Nanobody design against quinol monooxygenase YgiN

The target is quinol monooxygenase YgiN from Hyphomicrobiales: MSYIVVARWVAKKEHQGDIERILQEFVPQCLTEPGCRSFVAHQSVERPQEFLLYEHYGEEKDFTDHQATSHFKELVLQRAVPLLESRERVPYRILA

The starting nanobody, numbered sequentially rather than by an antibody scheme, is: EVQLVESGGGLVQAGGSLRLSCVASGITIGDSMLAWYRQPPGNERDWVATIEGDIIYYADSVKGRFTVSRDNAKNTLYLQMNSLEPEDTATYYCWDDDGNIWGQGTLVTVSS

All structures and binding effects described here are computed, not measured.

After Thr50→Ser + Trp95→Tyr + Asn100→Asp, the binder is predicted to roughly match the starting design in affinity, and that design remains the parent sequence. In CDR3, Tyr95 trades contact with target Leu77 for a hydrogen bond to Arg87, while Asp100 bonds to the target backbone at Arg87 instead of Leu84 and Glu85. These exchanges may cancel out.

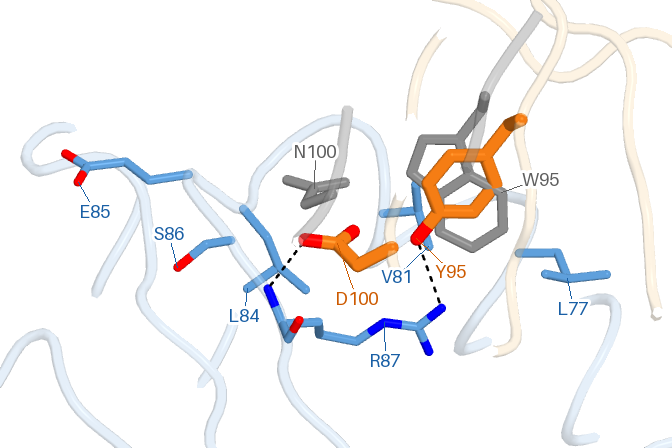
Asn100→Asp and Trp95→Tyr near target Leu77, Val81 and Arg87, with old side chains gray, new ones orange and target residues blue. These views use one predicted model apiece and draw its polar contacts as dashes; only those that persist from model to model count as bonds in the text.

Met33→Ile + Asn100→Ser is expected to weaken the complex. In CDR1, Ile33 loses methionine's contacts with target Gln67 and Phe72, and Ser100 loses asparagine's hydrogen bonds to the target backbone. Either loss could be responsible.

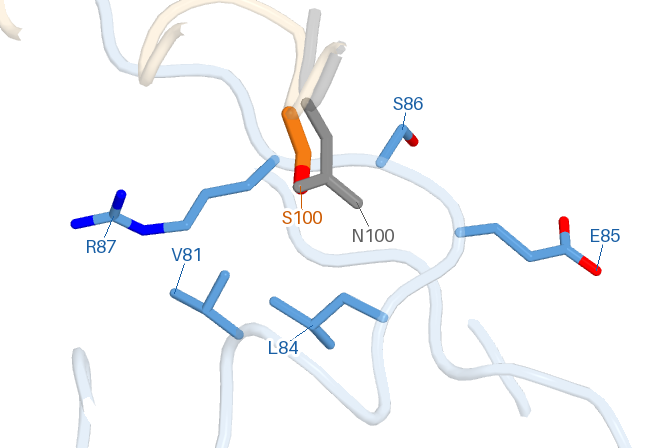
Asn100→Ser beside target Leu84, Glu85 and Ser86.

Against the parent sequence, Met33→Ala + Thr50→Met + Trp95→Phe likely ties on predicted binding. Ala33 has no stable contact, and Phe95 keeps target Val81 but releases Leu77. Met50 in CDR2 settles against that leucine, perhaps compensating with its longer hydrophobic side chain.

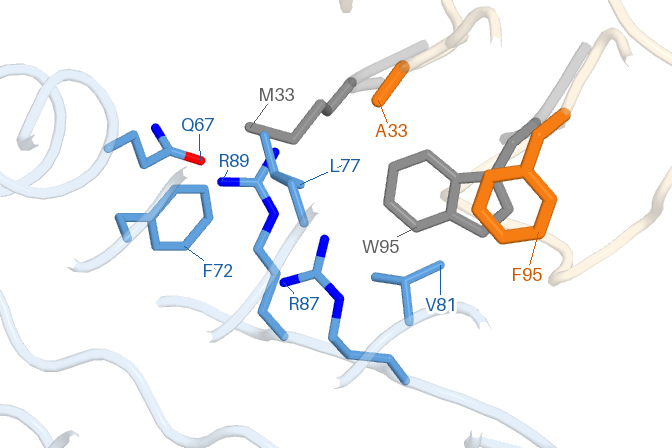
Trp95→Phe and Met33→Ala with target Gln67, Phe72, Leu77 and Val81.

Ile55→Thr + Tyr57→Asp + Asn100→Ser leaves the binder's modelled hold tighter, and this mutant becomes the parent sequence. In CDR2, Asp57 gives up target Ala68 but forms a salt bridge with Lys73, while Thr55 makes no lasting contact. Ser100 again loses asparagine's hydrogen bonds, but binder Gly99 now pairs backbone to backbone with target Arg87. The new charge pair is a plausible contributor, though no substitution is tested alone.

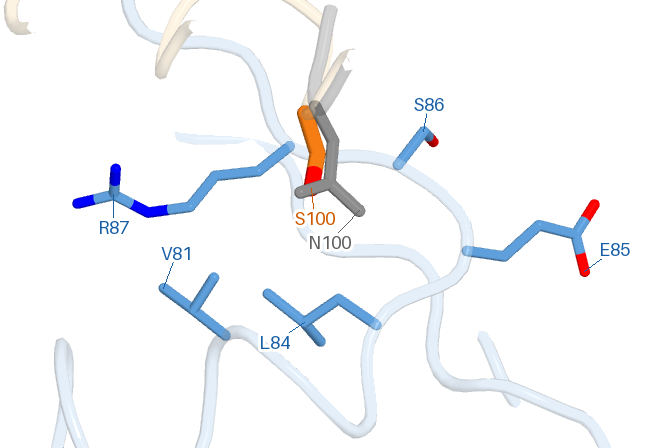
Asn100→Ser alongside target Leu84 through Arg87.

With Ser100→Tyr, the predicted affinity falls. Where serine touches only target Ser86, tyrosine covers Leu84 through Arg87 and hydrogen-bonds to the Val81 backbone. However, the bonds from binder Gly99 to target Arg87 and from binder Asp46 to target Gln78 disappear, so accommodating the ring may cost more than it returns.

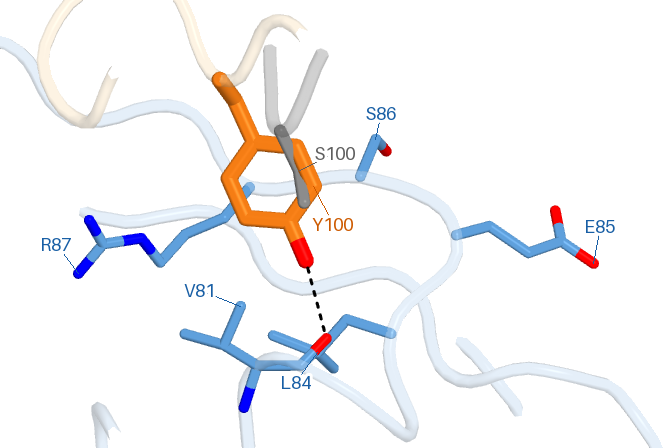
Ser100→Tyr with target Val81 and Leu84 through Arg87.

After Met33→Leu + Asp57→Trp, the binder is predicted to lose affinity. Leu33 loses target Phe72 and only grazes Gln67. Trp57 lies against target Ala68 and Lys73, but a neutral ring cannot keep the salt bridge, which may explain part of the decline.

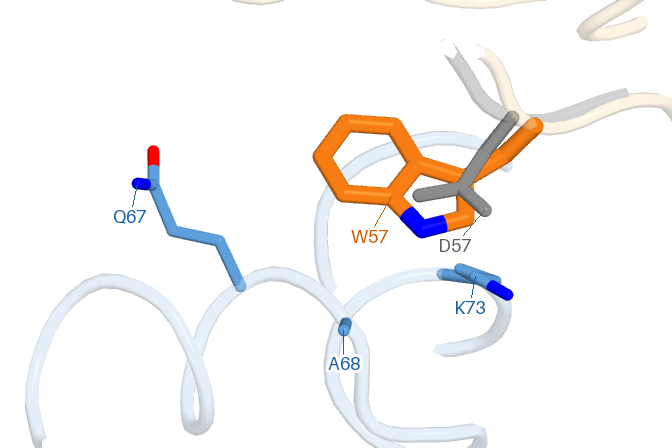
Asp57→Trp near target Gln67, Ala68 and Lys73.

Glu52→Asp + Asp57→Trp + Trp95→Lys is expected to weaken the complex greatly. In CDR2, the shorter Asp52 loses the hydrogen bond to target Gln67 and the salt bridge to Arg89, and Trp57 again forfeits the bridge to target Lys73. Lys95 scarcely reaches target Val81, a hydrophobic partner probably better suited to the ring it replaces.

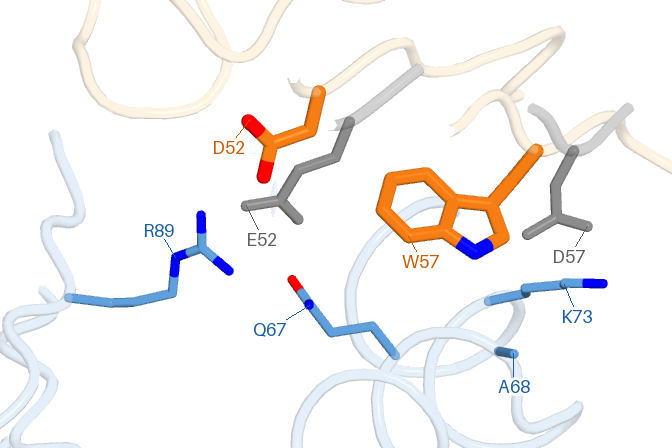
Asp57→Trp and Glu52→Asp with target Gln67, Lys73 and Arg89.

Against the parent sequence, Asp97→Tyr likely loses on predicted binding by a wide margin. This CDR3 aspartate forms salt bridges with target Arg87 and Arg89. Tyrosine touches both, hydrogen-bonds to Arg87 and reaches target Phe72, but carries no charge. The binder framework also loses contacts with target Lys73 and Pro82, so bulk may matter alongside charge.

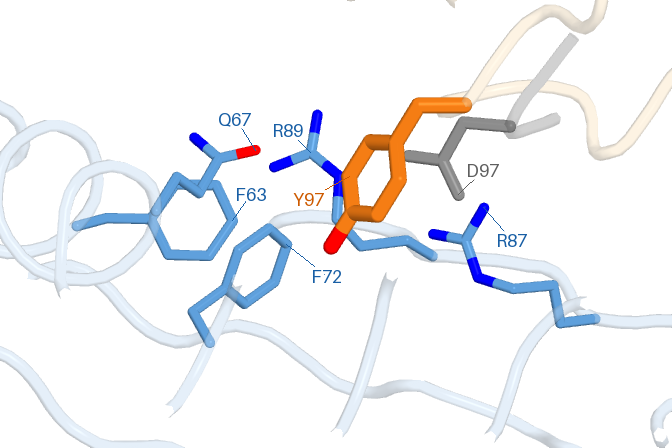
Asp97→Tyr among target Phe72, Arg87 and Arg89.

Trp95→Met + Asp97→Tyr + Ser100→Tyr leaves the modelled hold looser. The tyrosines spread over much of the target surface, including Val81, which Met95 now hardly meets. The binder shifts, the Asp97 salt bridges vanish, and framework Tyr37 no longer rests on target Leu77. Broader aromatic contact apparently does not repay these losses.

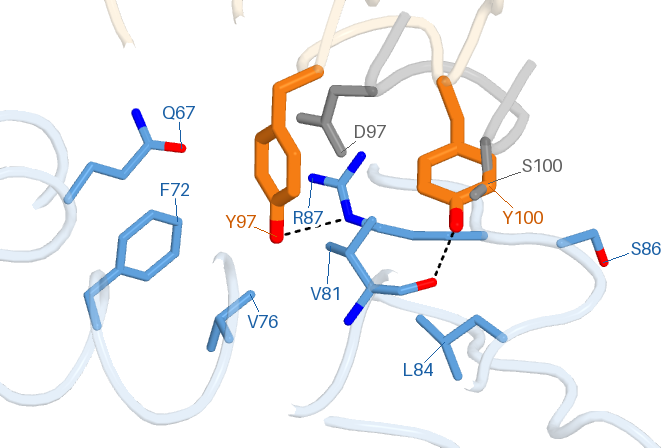
Asp97→Tyr and Ser100→Tyr with target Phe72, Val76, Val81 and Arg87.

With Glu52→Asp + Asp57→Lys + Asp97→Gly, the predicted affinity falls sharply. The binder cannot be placed reliably, so its new contacts are unknown. All the replaced residues form salt bridges in the parent sequence, with target Lys73, Arg87 or Arg89, which suggests that the charge match has broken down.

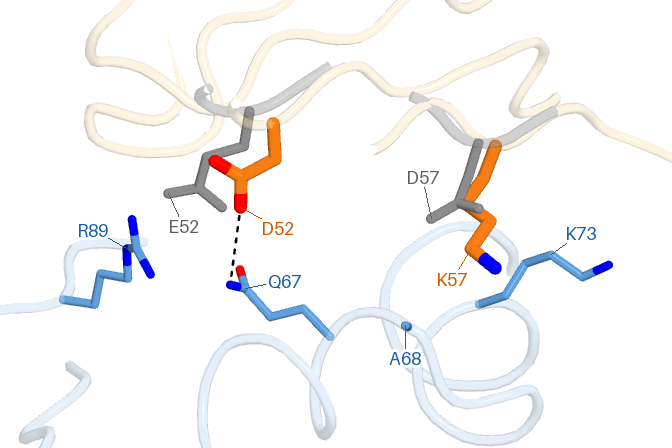
Asp57→Lys and Glu52→Asp with target Gln67, Ala68, Lys73 and Arg89.

After Met33→Arg + Ser100→His, the computed affinity is about level with the parent sequence, which is retained. Arg33 keeps target Gln67 but loses Phe72, while His100 extends beyond target Ser86 and bonds to the Leu84 backbone. Target Arg89 exchanges its salt bridge with binder Glu52 for one with binder Asp98, so gains and losses may balance.

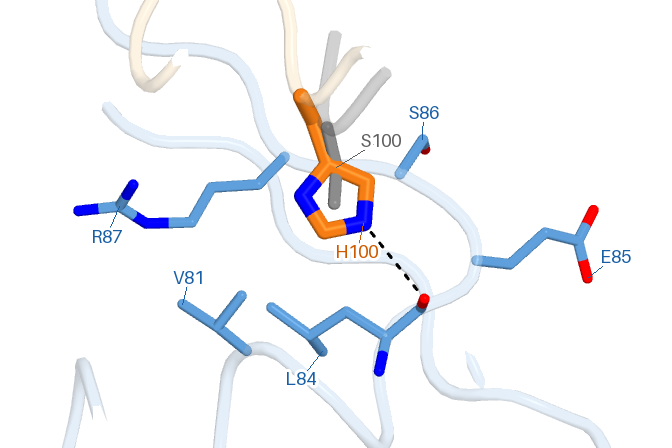
Ser100→His near target Val81, Leu84, Ser86 and Arg87.

Thr50→Val + Glu52→Tyr + Ser100→Gln is expected to weaken the complex. Val50 preserves contact with target Leu77, Tyr52 keeps a bond to target Gln67 without the Arg89 salt bridge, and Gln100 moves from target Ser86 to Arg87. The binder also repositions and loses framework hydrogen bonds to target Gln78, leaving no single clear cause.

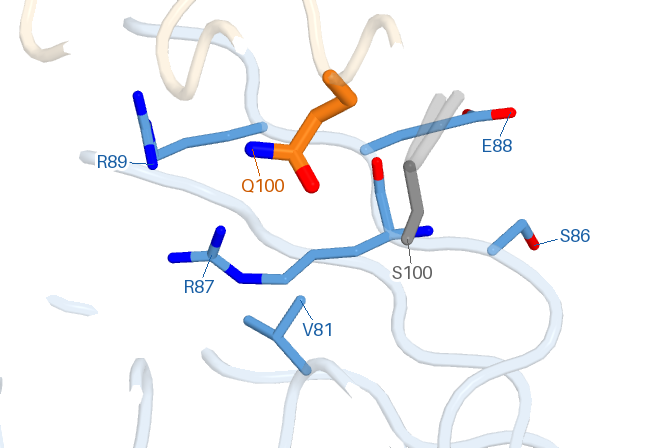
Ser100→Gln beside target Ser86 through Arg89.

Against the parent sequence, Asp57→Tyr + Asp97→Ser likely ties on predicted binding and is not carried forward. Tyr57 lies against target Ala68 and Lys73, and Ser97 only brushes target Arg87. Both positions lose their salt bridges, so the contacts do not explain the tie. It suggests that lost charge alone cannot account for the Asp97→Tyr result.

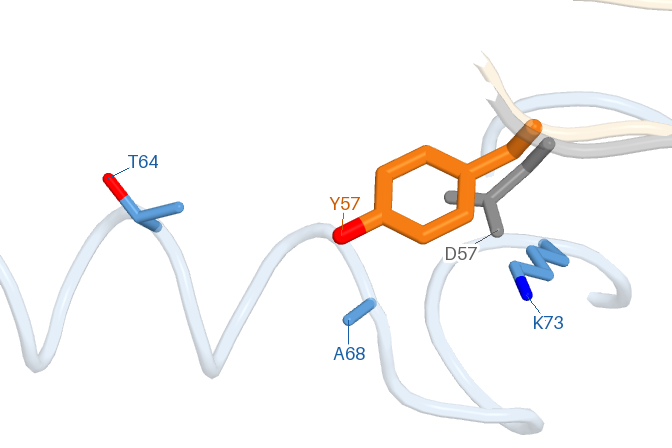
Asp57→Tyr near target Thr64, Ala68 and Lys73.

Thr50→Ser + Glu52→Gln leaves the modelled hold tighter, and this mutant becomes the parent sequence. Ser50 draws back from target Leu77, and neutral Gln52 keeps the bond to target Gln67 but not the Arg89 salt bridge. The binder shifts, bringing its Met33 onto target Leu77 and its framework Glu44 into a salt bridge with target Lys12, though close to the like-charged Glu14. The new seating may help, but similar Glu44 contacts also arise in the mutant carrying Tyr52, which fares worse.

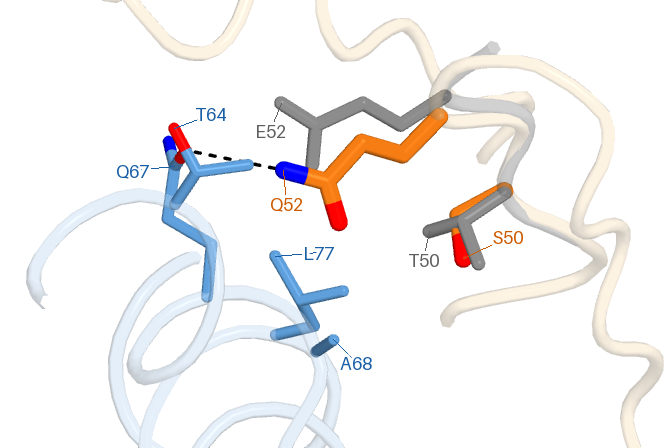
Glu52→Gln and Thr50→Ser near target Gln67 and Leu77, with the old binder laid onto the new pose.

With Ser50→Lys + Asp97→Glu + Ser100→Ala, the predicted affinity falls steeply. Lys50 reaches target Leu77 and the Gln67 backbone, and Glu97 keeps the arginine salt bridges. Ala100 lacks the hydrogen bonds that Ser100 now makes to target Arg87, and binder Glu44 loses its bond to target His15. These losses, or the strain of fitting longer charged side chains, could contribute.

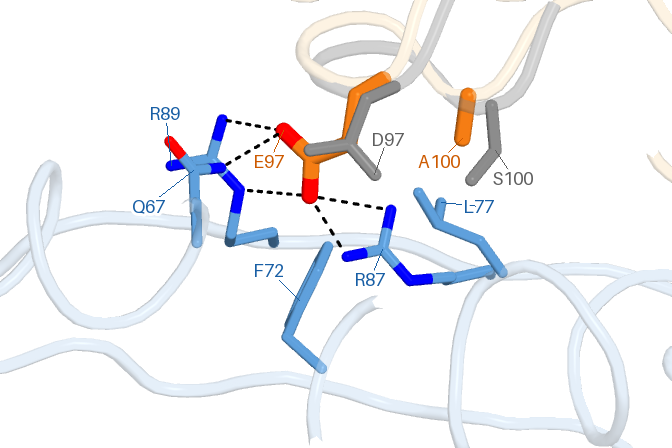
Asp97→Glu and Ser100→Ala with target Gln67, Arg87 and Arg89.

After Met33→Ile, the binder is predicted to gain affinity, and the substitution is kept. Ile33 retains target Gln67 but releases Phe72 and Leu77. Binder Asp97 now meets target Leu77 and adds a backbone hydrogen bond to Arg89, while binder Glu44 settles against target His15, although some contacts elsewhere lapse. The benefit seems indirect and dependent on context, since the same substitution fares worse when paired with Asn100→Ser in the starting design.

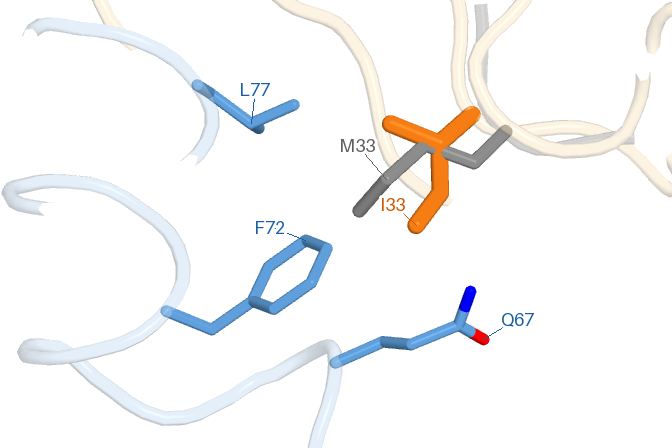
Met33→Ile near target Gln67, Phe72 and Leu77.

The best design overall carries Met33→Ile + Thr50→Ser + Glu52→Gln + Ile55→Thr + Tyr57→Asp + Asn100→Ser. Its interface is modelled with confidence, and it is predicted to bind far better than the starting design. Its sequence is: EVQLVESGGGLVQAGGSLRLSCVASGITIGDSILAWYRQPPGNERDWVASIQGDTIDYADSVKGRFTVSRDNAKNTLYLQMNSLEPEDTATYYCWDDDGSIWGQGTLVTVSS

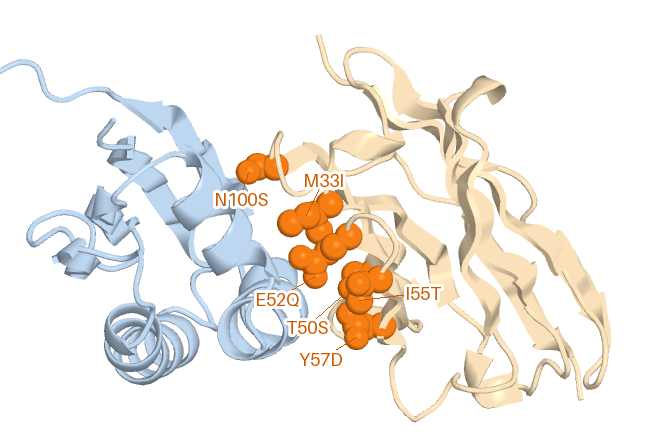
The whole final complex, with the target pale blue, the binder pale orange and the side chains that differ from the start as orange spheres.

The predictions favor a binder that meets this target's basic residues with acidic ones: Asp97 facing target Arg87 and Arg89, Asp98 facing target Arg89, Asp57 facing target Lys73, and Glu44 facing target Lys12. Not every bridge is indispensable, given the tie with Tyr57 and Ser97 together. The binder's aromatic Tyr37, Trp47, Trp95 and Trp102 cover the target helix from Leu77 to Pro82. Of these, only position 95 is varied, and mutants with another aromatic residue there hold level.

Around that core, the predictions favor modest binder side chains: Ile33 and neutral Gln52 beside target Gln67, a small Ser50, and Ser100 hydrogen-bonding to target Arg87. Only Ile33 shows its benefit alone, and only with the others already in place. The predictions disfavor tyrosine at binder position 100 and especially at 97, despite the extra contact it makes. Trp57, Lys57, Asp52, Lys50, Lys95 and Glu97 also warrant caution in the binder, although each appears only alongside other substitutions.